Point mutations in a minibinder against a phenylalanine–tRNA ligase B5 domain

An arginine stood out at one end of the target site, offering a binder charge, hydrogen bonds and a long stem to lie against. From it, a nonpolar patch led to a second helix bearing acidic side chains. The target was the B5 domain of the phenylalanine–tRNA ligase beta subunit from Chlamydia abortus. All structures and binding outcomes here were predicted by computation, and none was measured.

Target sequence: PPSPTLTLRTEMVERVLGVPLSHSQVHEELASLGFTVTPQDQGSLSVQVPAYRHDIREEIDLVEEMCRTQPWKIEKKKA

Starting 66-residue minibinder: MSDVEIVEELFELFKRMAKKGEIANMRFVVNQLRDFSENAPDPRGRKLALIYYKIALKALKEAEAQ

Predicted complex (target, then binder):
């Protein structure tokens, strides 16, 4: 099946994860995980999911993936 | 986006992680729910976060006991 393209709201990611994350930091993190990422309006990112990631279908799956990479758990920053 | 919306996303993440048995990620989200219950500017978000925190904490403890 074709790879989905998803919209990811970077402000929501920052607030959910509880760490200051810039638009470009979210972009770089997702790109390092193999996603193709381009900027969209209002601080969102357009994210193309690689065909081999059948488990990634929705925005929430991307947020879960960000949680798995865990760079913010080392610092334990508060909101 | 409202604090209530963010809290709803946190609990959805918890449920997904719980189905997969991802204990460390479940613990992370429980901590985020607690922090929101204490610190979110919107009292509706704080109240909802506390409710979800208690549910999530119980589920986390049960999963850790397995």
């Amino acid at each position: 099946p074709p790879s989905p393209t998803l919209t990811l709201r970077t402000e929501m990611v920052e607030r959910v994860l509880g760490v200051p994350l810039s638009h470009s930091q979210v972009h770089e993190e997702l790109a390092s995980l193999g996603f193709t990422v381009t900027p969209q309006d209002q601080g969102s990112l357009s994210v193309q999911v690689p065909a081999y990631r059948h488990d990634i279908r929705e925005e929430i799956d991307l947020v879960e993936e960000m949680c798995r990479t865990q760079p913010w758990k080392i610092e334990k920053k508060k909101a | 986006m409202s604090d209530v919306e963010i809290v709803e996303e946190l609990f959805e993440l918890f449920k997904r992680m719980a189905k997969k048995g991802e204990i460390a990620n479940m613990r992370f989200v429980v901590n985020q729910l607690r922090d929101f219950s204490e610190n979110a500017p919107d009292p509706r978000g704080r109240k909802l976060a506390l409710i979800y925190y208690k549910i999530a904490l119980k589920a986390l403890k049960e999963a850790e006991a397995q």

The binder's first helix made most of the starting interface, from target R15 across V16 and I60 to E64 and C67, while its second helix met target V16 and L17. Each design was a mutation of the best sequence so far, called the reference, and was compared with it.

Against the reference, the E22→H design lost on predicted affinity. Binder E22, in the loop between the helices, had formed a salt bridge with target R68 while lying near the like-charged target E64. Histidine only grazed R68, suggesting that the bridge was worth more than relief from the repulsion. E22 stayed.

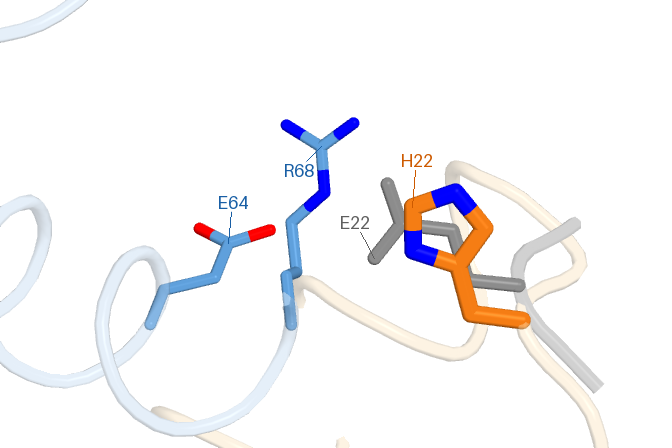
Binder E22→H beside target E64 and R68, with the old side chain gray, the new one orange and target residues blue. Throughout, dashed lines are the polar contacts of just the one model drawn; the text goes by what most predictions agree on, which may be fewer bonds.

L13→P was expected to weaken the complex severely. In the middle of the first helix, leucine had rested against target I60, V63 and E64, whereas the proline design could not be placed reliably. Proline lacks the amide hydrogen a helix needs, so it probably distorted the main binding element. It was dropped.

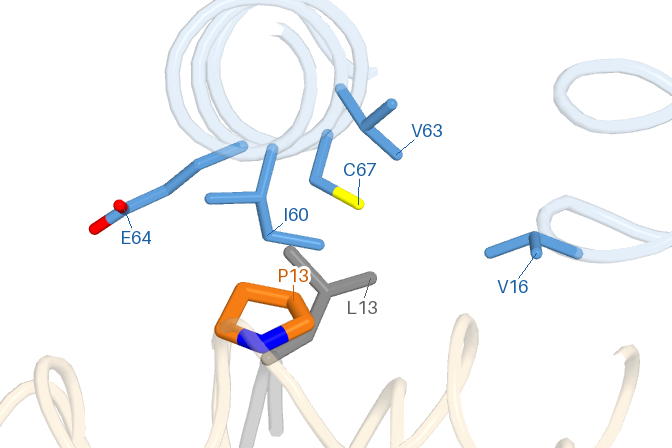
Binder L13→P, laid onto the earlier design's pose, with target V16, I60, V63, E64 and C67.

With D3→E introduced, the computed affinity fell. Aspartate, near the start of the first helix, had made a salt bridge with target R15. Glutamate has the same charge and one more methylene, so reach may have mattered, but there was no dependable pose in which to check this. D3 was retained.

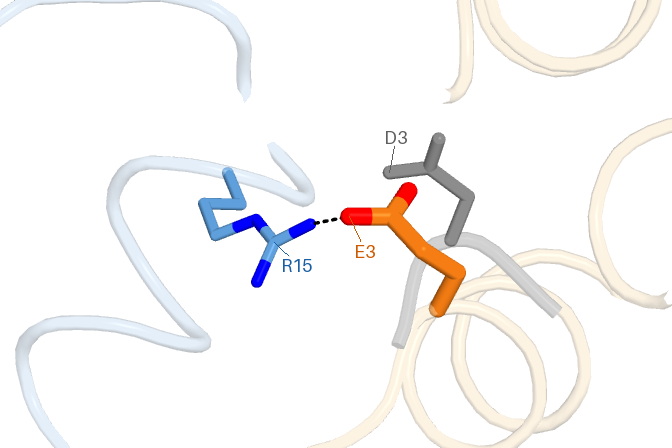
Binder D3→E with target R15.

Following M17→F, the target was predicted to be bound far better than by the reference. Methionine, late in the first helix, had touched target C67; phenylalanine lay against both C67 and E64. Neighboring binder R16 also gained packing and a salt bridge with target E64. The rigid ring plausibly filled this surface better than a flexible chain and helped seat the helix. This design became the reference.

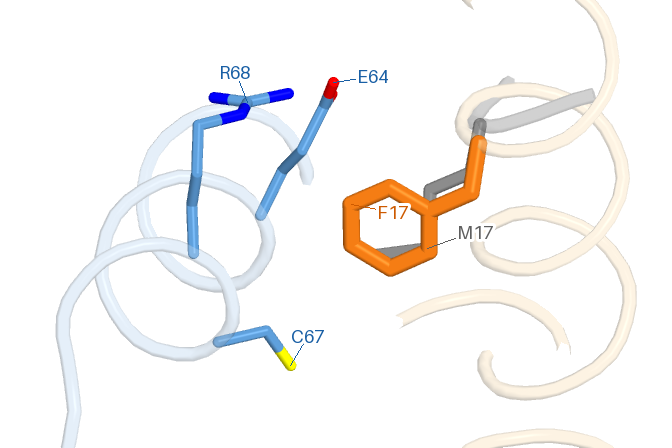
Binder M17→F with target E64, C67 and R68.

The M1→S mutation was classed as affinity-enhancing in the prediction. The N-terminal methionine had leaned on target R9 and M12. Serine kept the backbone hydrogen bond to target R15 and added hydrogen bonds to target E11, so a small polar residue seemed to suit this charged edge. Binder E5 gained a salt bridge with target R9, although binder E9 now lay near the like-charged target E59. S1 was carried forward.

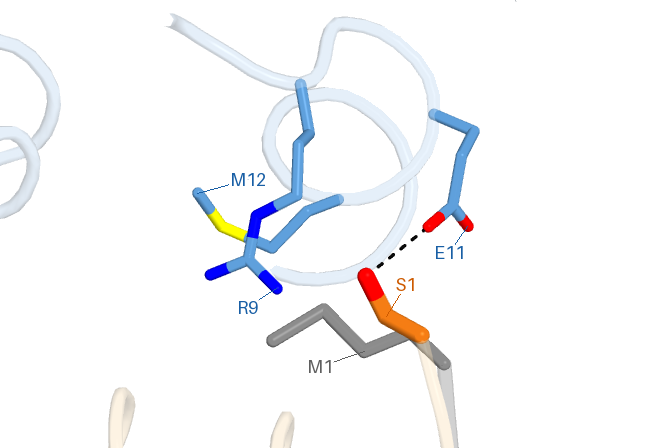
Binder M1→S with target R9, E11 and M12.

When E9→V was made, the modelled affinity climbed. This first-helix position exchanged its proximity to acidic target E59 for nonpolar contact with target V16. Less repulsion, new packing or both could have accounted for the gain. Binder S1 also reached target M12, while binder L13 lost touch with target V63. V9 joined F17 and S1 in the reference.

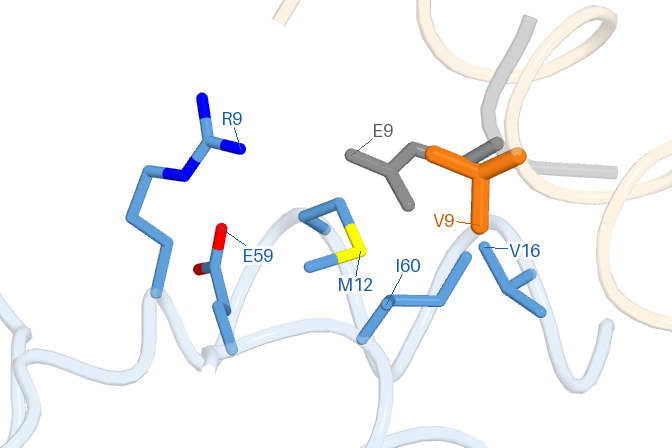
Binder E9→V with target R9, M12, V16, E59 and I60.

The F36→N design roughly tied with the reference on predicted affinity. Phenylalanine in the second helix had only brushed target R15, and asparagine hydrogen-bonded to it. However, binder S1 lost its backbone bond to that arginine and binder R16 lost its packing against target E64, perhaps cancelling the benefit. F36 stayed.

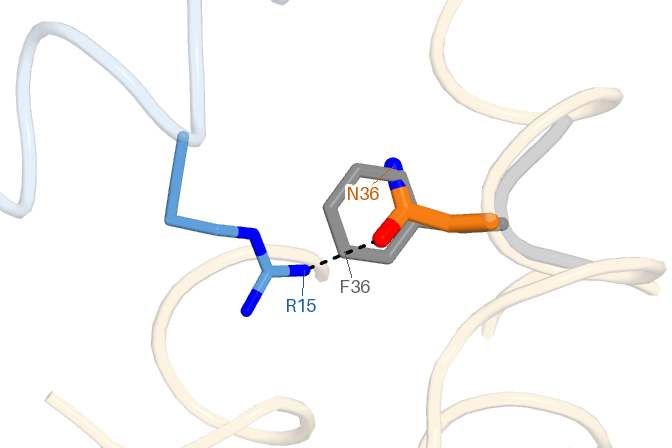
Binder F36→N with target R15.

L13→I was expected to leave the strength of the complex about unchanged. Leucine in this reference lay against target E64, while isoleucine also reached I60, V63 and C67. Toward the N terminus, binder S1 and V9 lost contact with target M12 and V16, respectively. Packing seemed to have been redistributed without net gain, and L13 was kept.

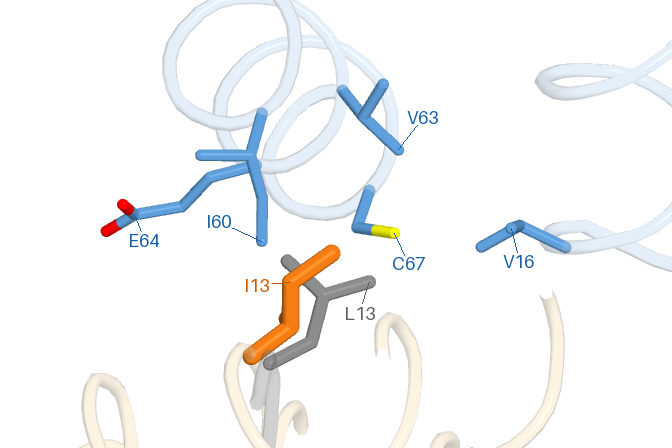
Binder L13→I with target V16, I60, V63, E64 and C67.

With Q32→N introduced, the computed affinity held steady. Glutamine in the second helix had hydrogen-bonded to the backbone of target V16, and the shorter amide bonded to the backbone of both V16 and L17. Either length appeared adequate, and the reference stood.

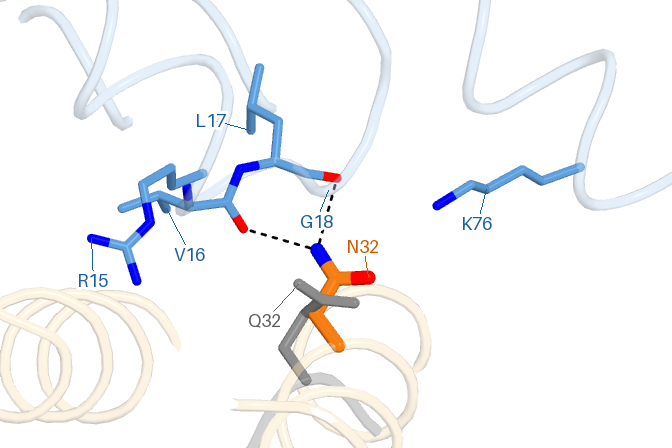
Binder Q32→N with target R15, V16, L17 and G18.

Following I6→V, predicted binding was about as good as that of the reference. Isoleucine in the first helix had covered target M12, R15 and V16, and the smaller valine no longer reached V16. Binder E5 and V9 settled against target M12, while V9 left target V16 and binder S1 lost its contacts with target E11 and M12. These shifts apparently balanced, and I6 remained.

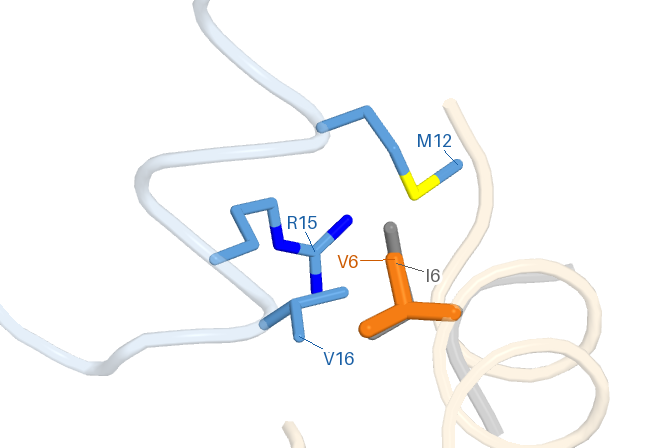
Binder I6→V with target M12, R15 and V16.

The F28→Y mutation was predicted to be affinity-neutral. Phenylalanine in the second helix had rested on target L17 and K73. Tyrosine lay against target L17, C67 and E75 and hydrogen-bonded to the L17 backbone, while binder L13 regained target V63. The site seemed to accommodate the hydroxyl without rewarding it, and F28 was retained.

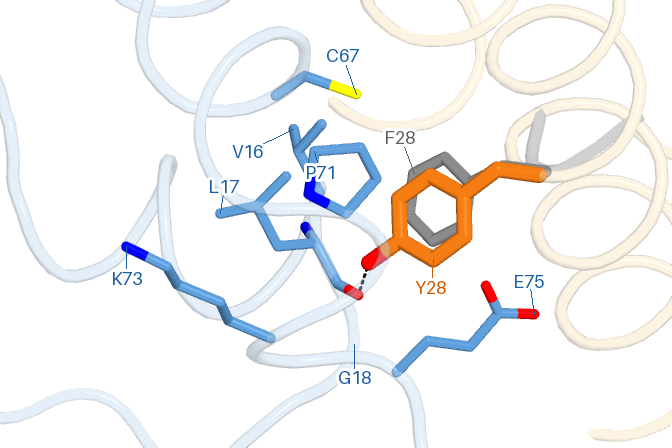
Binder F28→Y with target L17, C67, K73 and E75.

When Q32→R was made, the modelled affinity was preserved. Arginine kept glutamine's hydrogen bond to the target V16 backbone, added one to the R15 backbone and stretched along L17 and G18. Binder L13 touched target V63, but binder N25 lost a hydrogen bond to target K73. The extra contacts brought no evident advantage, and Q32 stayed.

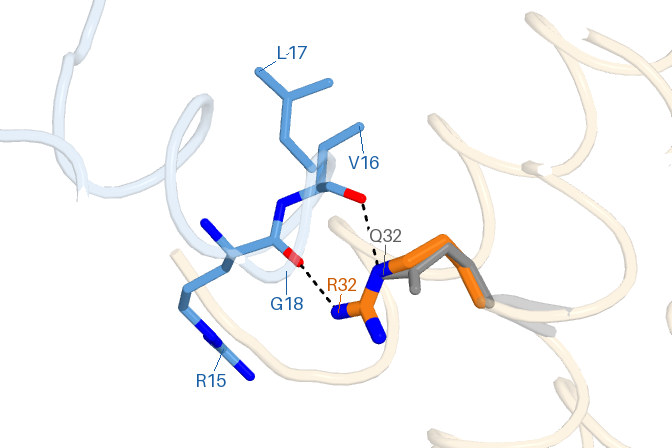
Binder Q32→R with target R15, V16, L17 and G18.

Against the reference, the L10→H design came out about level on predicted affinity. Histidine preserved this first-helix position's packing against target V16 and hydrogen-bonded to its backbone, and binder L13 again met target V63. Binder Q32 lost its own bond to the target V16 backbone, so one donor may simply have replaced another. The mutation was not adopted.

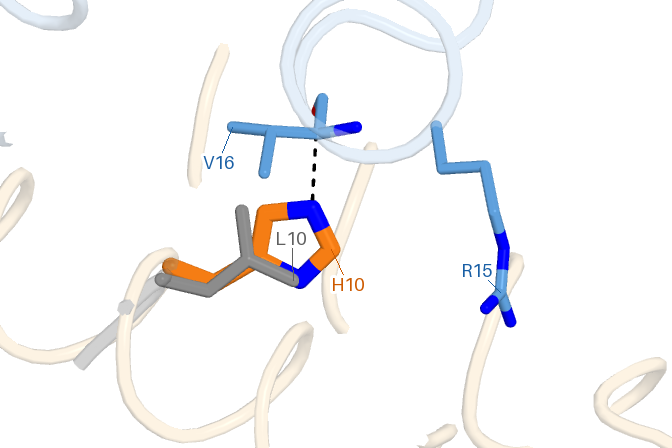
Binder L10→H with target R15 and V16.

K20→S was expected to make little difference to binding. At the end of the first helix, lysine had formed a salt bridge with target E64 while sitting near the positive target R68. Serine scarcely reached R68, against which binder E22 now packed. Losing an attraction together with a repulsion probably evened out. K20 remained.

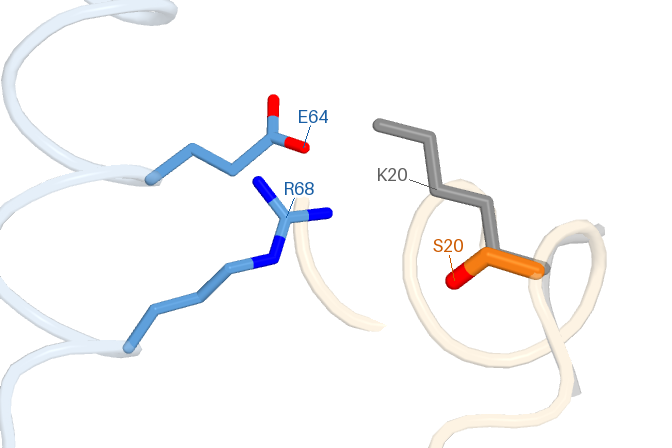
Binder K20→S with target E64 and R68.

With R16→K introduced, the computed affinity stayed about the same. Lysine maintained this first-helix position's salt bridges to target D61 and E64 and its packing against E64, but gave up target I60. Elsewhere, binder L13 gained target V63, binder S1 lost target M12, and binder E22 came near the like-charged target E64. Positive charge seemed to matter more than side-chain shape. R16 was kept.

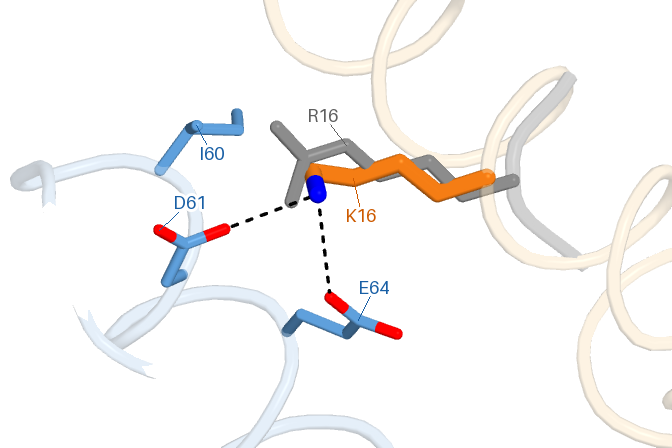
Binder R16→K with target I60, D61 and E64.

Following L13→Y, the target was predicted to be bound far worse than by the reference. Leucine had sat against target E64, but no trustworthy arrangement emerged for tyrosine. Since isoleucine was tolerated, the large ring and its hydroxyl probably did not fit between the binder and target helices. The design was set aside.

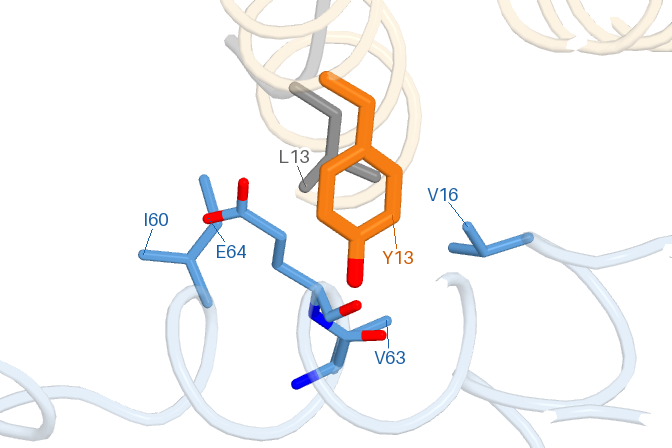
Binder L13→Y with target V16, I60, V63 and E64.

The S1→R mutation was classed as affinity-reducing in the prediction. Serine had hydrogen-bonded to target E11, touched M12 and bonded through its backbone to R15. Arginine held no consistent contact, and binder N25 also lost its bond to target K73. A long cation may have been unwelcome near target R9 and R15. S1 stayed.

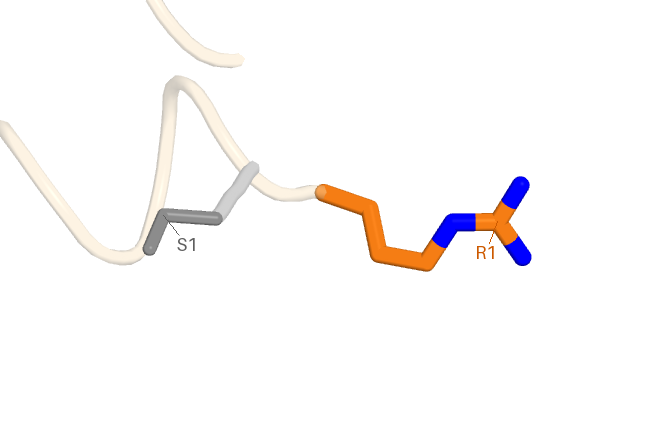
Binder S1→R, with the old binder laid onto the new pose and no target residue near enough to draw.

When S1→I was made, the modelled affinity slipped. Isoleucine kept the backbone bond to target R15 and lay against R9, E11 and M12, but lacked serine's hydrogen bond to E11. Binder E5 and V9 gained target M12, while binder I6 and V9 lost target V16 and binder F28 lost target K73. As with methionine, nonpolar bulk seemed a poor substitute for a small hydrogen-bond donor. The reference stood.

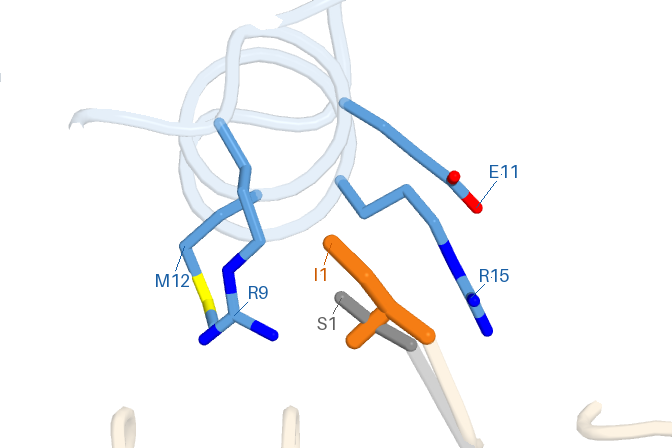
Binder S1→I with target R9, E11, M12 and R15.

The best design overall was M1→S/E9→V/M17→F. It was predicted to bind far better than the starting sequence, and its interface was modelled with confidence.

Final sequence: SSDVEIVEVLFELFKRFAKKGEIANMRFVVNQLRDFSENAPDPRGRKLALIYYKIALKALKEAEAQ

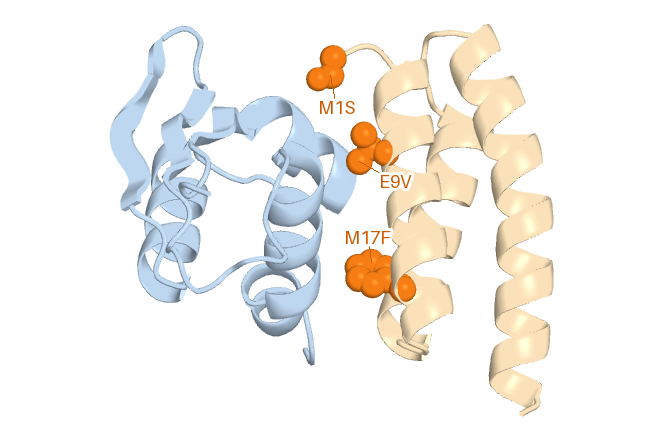
The final complex, with the target pale blue, the binder pale orange and the side chains that differ from the start as orange spheres.

The predictions favored a binder whose first helix laid nonpolar residues at positions 6, 9 and 10 over target V16, a medium aliphatic residue at 13 against target E64, and phenylalanine at 17 over target E64 and C67. Around that core, they preferred serine at binder position 1 for target E11, aspartate at 3 for target R15 and glutamate at 22 for target R68, with either arginine or lysine at 16 facing target D61 and E64. Binder positions 6, 10, 20, 28, 32 and 36 accepted the alternatives tried, and new hydrogen bonds there brought no predicted gain. The choices the predictions disfavored were proline or tyrosine at binder position 13, a bulky residue at 1, the longer acid at 3, histidine at 22, and an acid at 9 near target E59.